Student: A phenylalanine in a loop near the N-terminus stands out at this site on a Mycobacteriales thioesterase.

The target sequence is: MAVRGKHFELSGLEFLRALASGELEHSPIAHTLGFRVTEAKEGSATIELEPAEFLYNAVGSVHGGAVTAIADSAMGFAVSTTLPASVGYTTLDLNIRFLRPVTEETGTIRATGYAEHSGRTTATARAEIRDSDDRLLASATARCMILRPESS

The starting nanobody is: QVQLQESGGGLVQPGGSLRLSCAASGFTSNLITMSWVRQAPGEGREWVSSIMVYSNSAYYDDSVKGRFTIARDNVKNTLYLLMDSLKSDDTAVYYCTTWKLNVEKLTLKRVWGQGTQVTVSS

How should I read the mutants?

Tutor: Every structure and outcome here is computed from a model of the interface, not measured. Each mutant is built on the current lead and compared with it. Numbering is sequential along each chain, without an antibody scheme.

Student: In the binder's CDR2, Y54 only grazes the target's P28. What does Y54→N do?

Tutor: The mutant is expected to be a weaker binder. It has no reliable pose, and such a faint original contact doesn't explain the loss.

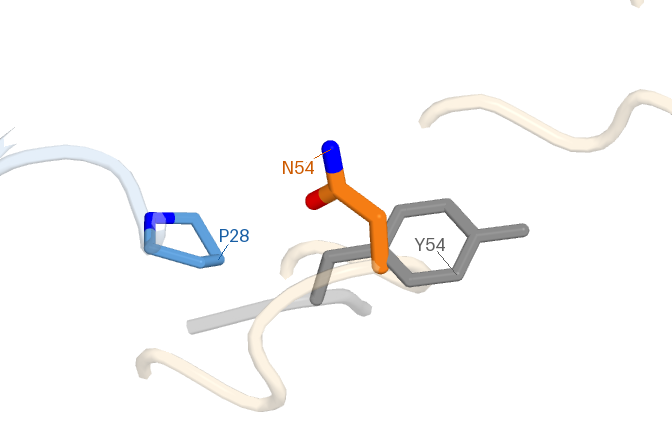
Y54→N beside target P28, with the old side chain gray, the new one orange and target residues blue. Throughout, dashed lines are the polar contacts of just the one model drawn; the text goes by what most predictions agree on, which may be fewer bonds.

Student: R110 in CDR3 forms a salt bridge with the target's E9. What about R110→A?

Tutor: A weaker binder is predicted, with no dependable picture of its contacts. Alanine cannot pair with a carboxylate, so losing the salt bridge is the likely cause.

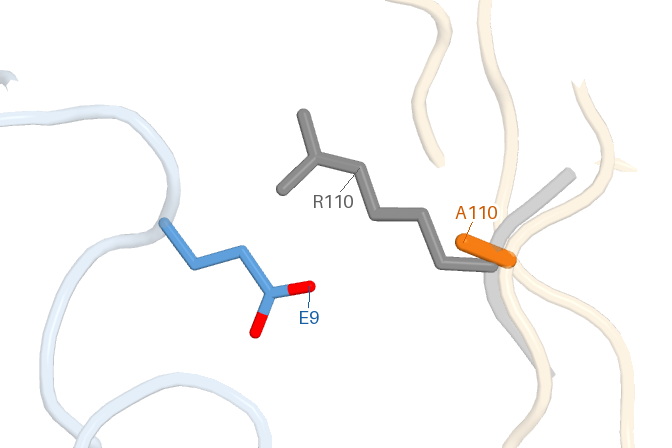
R110→A beside target E9.

Student: W99→L/R110→E changes that arginine along with the CDR3 tryptophan lying against target F8 and S86. How does it fare?

Tutor: This too is expected to be a weaker binder, and its placement is uncertain. Leucine offers less surface and glutamate may repel the target's E9, but their effects can't be separated here.

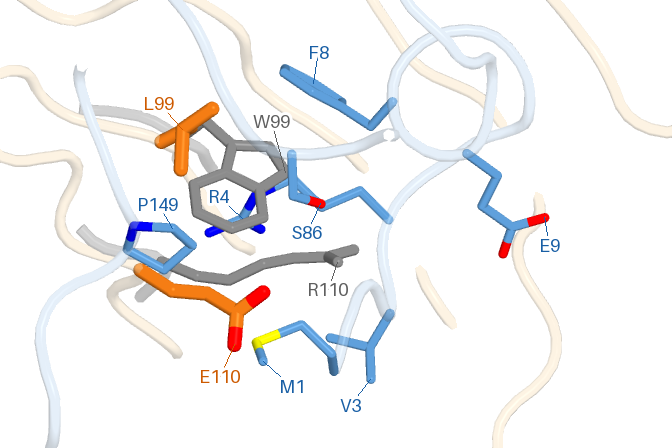
W99→L/R110→E with target residues including F8, E9, S86 and P149.

Student: In CDR1, T33 rests against the target's H7. What happens with T33→M?

Tutor: The prediction is a weaker binder, without a settled pose. Methionine may be too long for the space that threonine occupies.

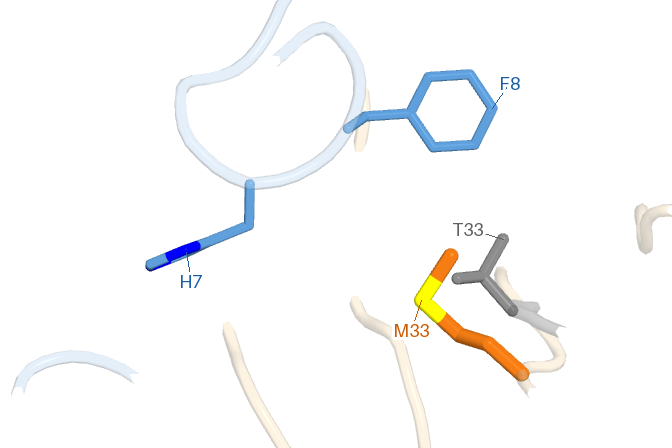
T33→M near target H7 and F8.

Student: Binder Y59 contacts target G5, H7 and L24, while binder N102 hydrogen-bonds to target E150. And Y59→H/N102→Y?

Tutor: That pair is expected to make a far weaker binder. The new contacts are unresolved. Histidine may cover less of the target's loops, and tyrosine may be too bulky to keep asparagine's hydrogen bond, but either mutation could be responsible.

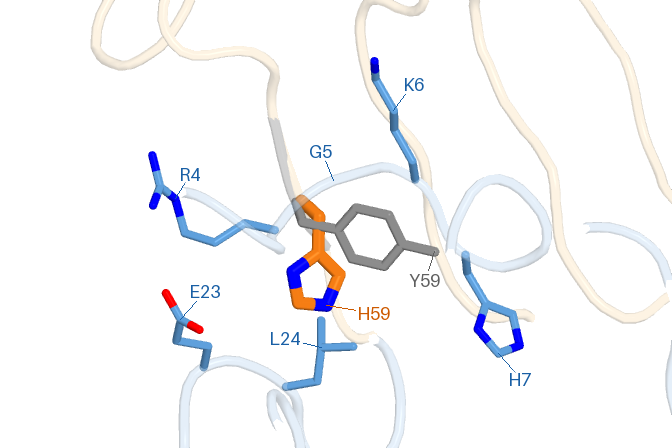
Y59→H laid onto the earlier design's pose, near target G5, H7 and L24.

Student: In CDR3, T107 touches and hydrogen-bonds to target E150. Its neighbour L108 meets target F8 and L147 and pairs its backbone with R148 and E150. What comes of T107→Q/L108→Y?

Tutor: A much weaker binder is expected, and it can't be placed with confidence. Two larger side chains might disturb the close backbone pairing, though neither can be singled out.

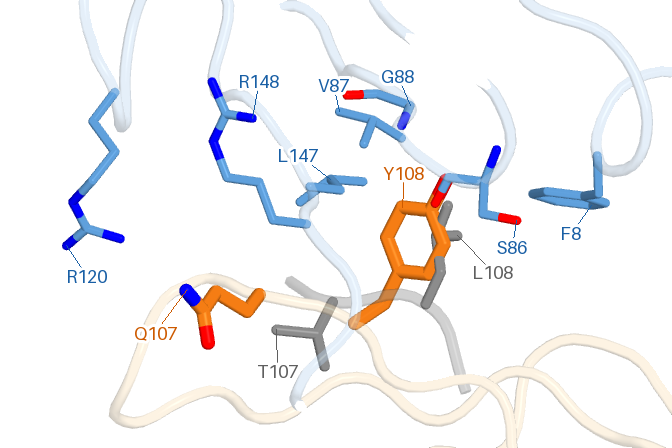
T107→Q/L108→Y with target residues including F8, V87, L147 and R148.

Student: T28 in CDR1 has no steady contact with the target. Does T28→L matter?

Tutor: Predicted binding is about the same, so the mutation isn't kept. Leucine finds no steady partner either. Elsewhere, binder Y59 loses its contact with target G5, and binder K65 no longer sits near the like-charged target R4, with no evident net effect.

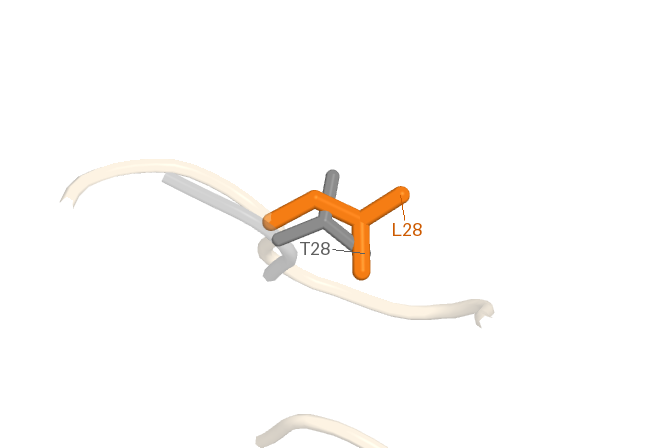
T28→L, with no target residue close enough to draw.

Student: Back at the binder residues touching target F8, S86 and E9, what does W99→Y/R110→G give?

Tutor: It is expected to be a far weaker binder, with no trustworthy pose. Glycine gives up the positive charge and tyrosine reshapes the aromatic surface, but this pair alone can't apportion the loss.

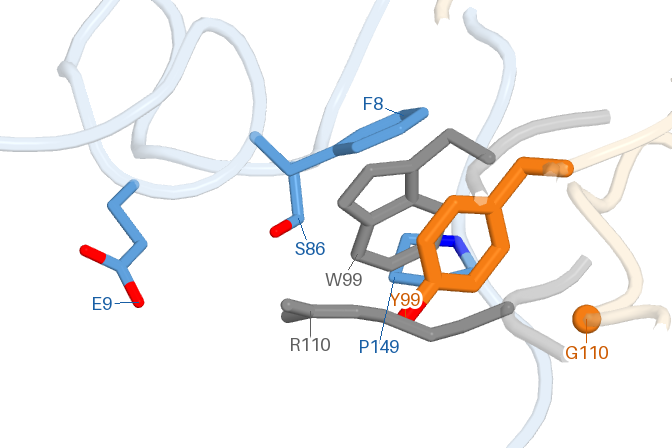
W99→Y/R110→G near target F8, E9, S86 and P149.

Student: And W99→Y alone, changing just the ring against target F8 and S86?

Tutor: Again the prediction is a far weaker binder, so this mutation suffices for a large loss. Its pose is unclear, but tryptophan's broad double ring may provide a fit that tyrosine, with its polar tip, cannot. Aromatic character alone seems insufficient, since the pair containing leucine suffers less.

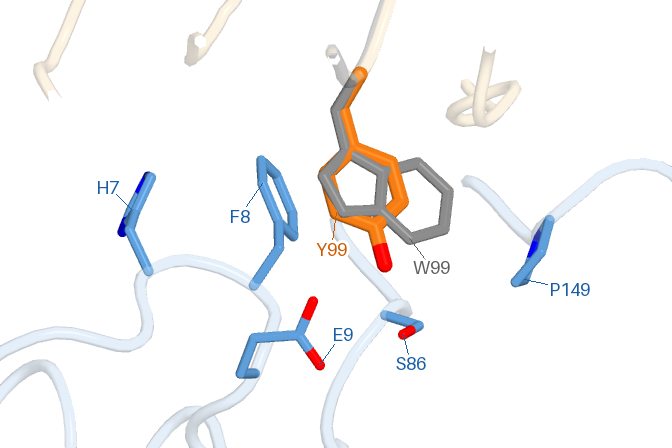
W99→Y laid onto the earlier design's pose, near target F8, S86 and P149.

Student: L108→R/R110→Y replaces the leucine against target F8 and L147 and the arginine paired with E9. What follows?

Tutor: We should expect a weaker binder, whose contacts remain uncertain. Placing a charge among hydrophobic groups could hurt, as could removing the salt bridge.

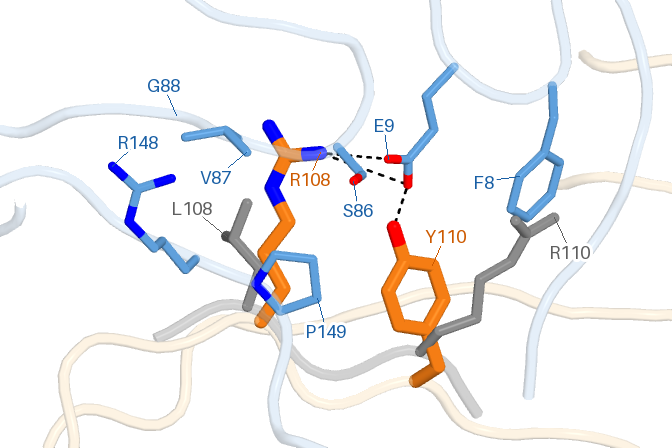
L108→R/R110→Y with target residues including F8, E9 and V87.

Student: What if that leucine by target F8 and L147 stays hydrophobic, as in L108→V?

Tutor: This mutant is also predicted to be a weaker binder. No clear pose emerges, but the shorter valine may not reach the surfaces that leucine does.

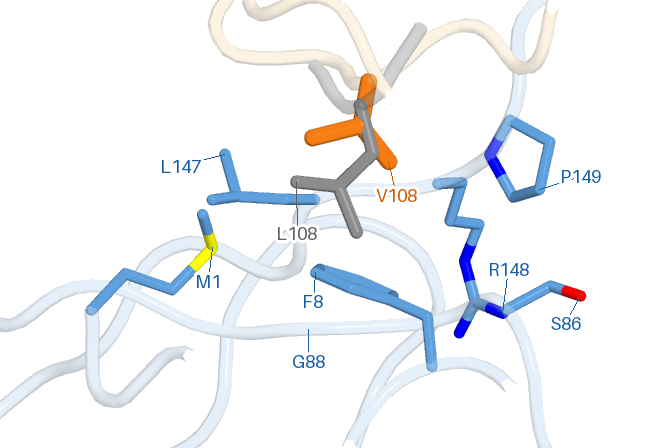
L108→V with target residues including F8, L147 and R148.

Student: And T107→I, at the threonine hydrogen-bonded to target E150?

Tutor: A weaker binder is the expectation, again without a firm placement. Isoleucine keeps threonine's branching but lacks its hydroxyl, which suggests that a small polar group suits this spot beside a glutamate.

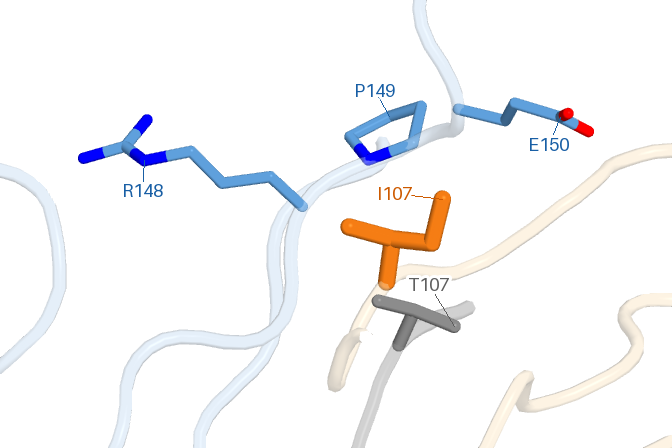
T107→I near target R148, P149 and E150.

Student: S50 in CDR2 just brushes the target's G5. What does S50→L do?

Tutor: It is expected to be a stronger binder and becomes the current lead. The leucine itself only skims target L10, but the pose shifts. Binder W47 gains contact with target H7 and F8 while leaving G5, and binder M52 reaches target F15. In CDR1, I32 and T33 lose their respective contacts with target F8 and H7. The benefit probably comes from this rearranged packing around the target's rings more than from leucine's own contact.

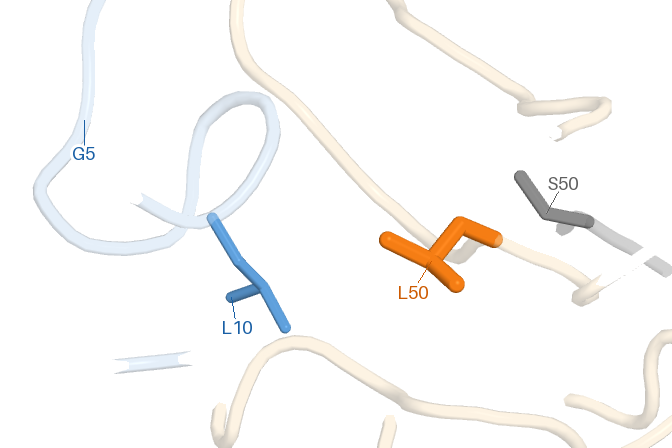
S50→L near target G5 and L10.

Student: With L50 in place, binder M52 touches target F15, and binder S57 lies against target L24 and E25, hydrogen-bonding to the E25 backbone. What about M52→Y/S57→G?

Tutor: The result is expected to be a far stronger binder, and both mutations join L50 in the current lead. Y52 spans target F15 and L24, while G57 hardly reaches E25. Binder W47 gains a backbone hydrogen bond with target R4, and binder Y59 and T97 pick up target H7 and F8, respectively. Binder Y54 and Y59 give up contacts with target S27 and L10. The tyrosine ring plausibly covers the hydrophobic patch better, with glycine making room, but neither mutation is tested alone.

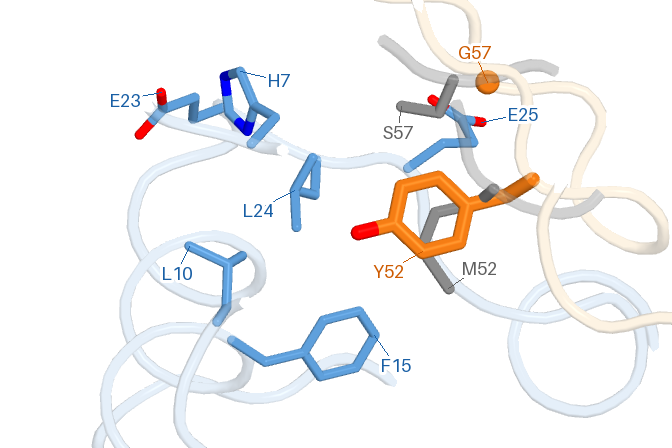
M52→Y/S57→G with target residues including F15, L24 and E25.

Student: Binder S55 lightly skirts the target from E25 to P28. How does S55→R compare?

Tutor: It is predicted to bind about as well as the current lead, which stays unchanged. Arginine lies against target F15 and S27 and hydrogen-bonds to the E25 backbone, but binder Y52 loses target L24. The gains and the loss may cancel.

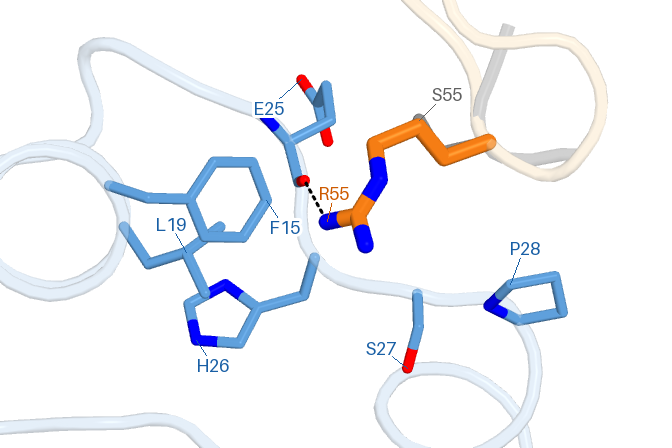
S55→R with target residues including F15, E25 and S27.

Student: Which design comes out best overall?

Tutor: The one carrying S50→L/M52→Y/S57→G. It is expected to be a far stronger binder than the start, and its interface is modelled with moderate confidence.

Its sequence is: QVQLQESGGGLVQPGGSLRLSCAASGFTSNLITMSWVRQAPGEGREWVSLIYVYSNGAYYDDSVKGRFTIARDNVKNTLYLLMDSLKSDDTAVYYCTTWKLNVEKLTLKRVWGQGTQVTVSS

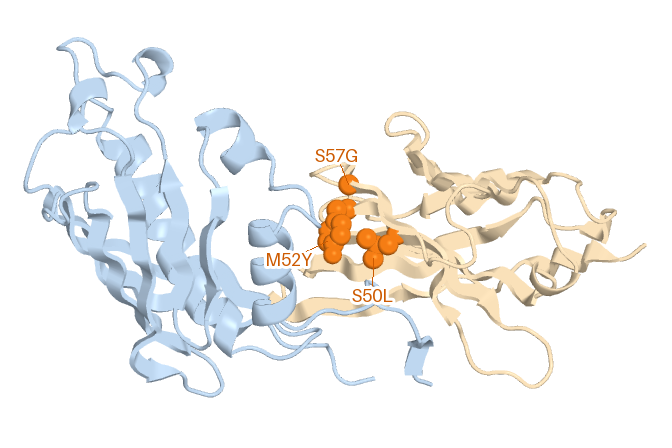
The whole final complex, with the target pale blue, the binder pale orange and side chains that differ from the start as orange spheres.

Student: So what does this target want from a binder?

Tutor: The predictions favor surrounding the target's F8, here with binder S35, V37, W47, T97, R110 and W112. Framework residues R45 and W47 also form backbone hydrogen bonds with target R4.

In CDR2, they favor leucine at 50 and the combination of tyrosine at 52 with glycine at 57. Binder Y52 then covers target F15 and L24, while binder Y59 meets H7 and L24.

In CDR3, they favor tryptophan at 99 against target S86 and P149, threonine at 107 beside E150, and arginine at 110 opposite E9. Leucine at 108 fits against target V87 and L147 while its backbone pairs with R148 and E150.

They argue against shrinking the binder's W99 or L108, removing the charge of R110 or making T107 hydrophobic. T33→M and Y54→N are also unfavorable, though all these warnings come from the starting design, before the pose shifts. The larger side chains tried at binder positions 28 and 55 bring no predicted gain.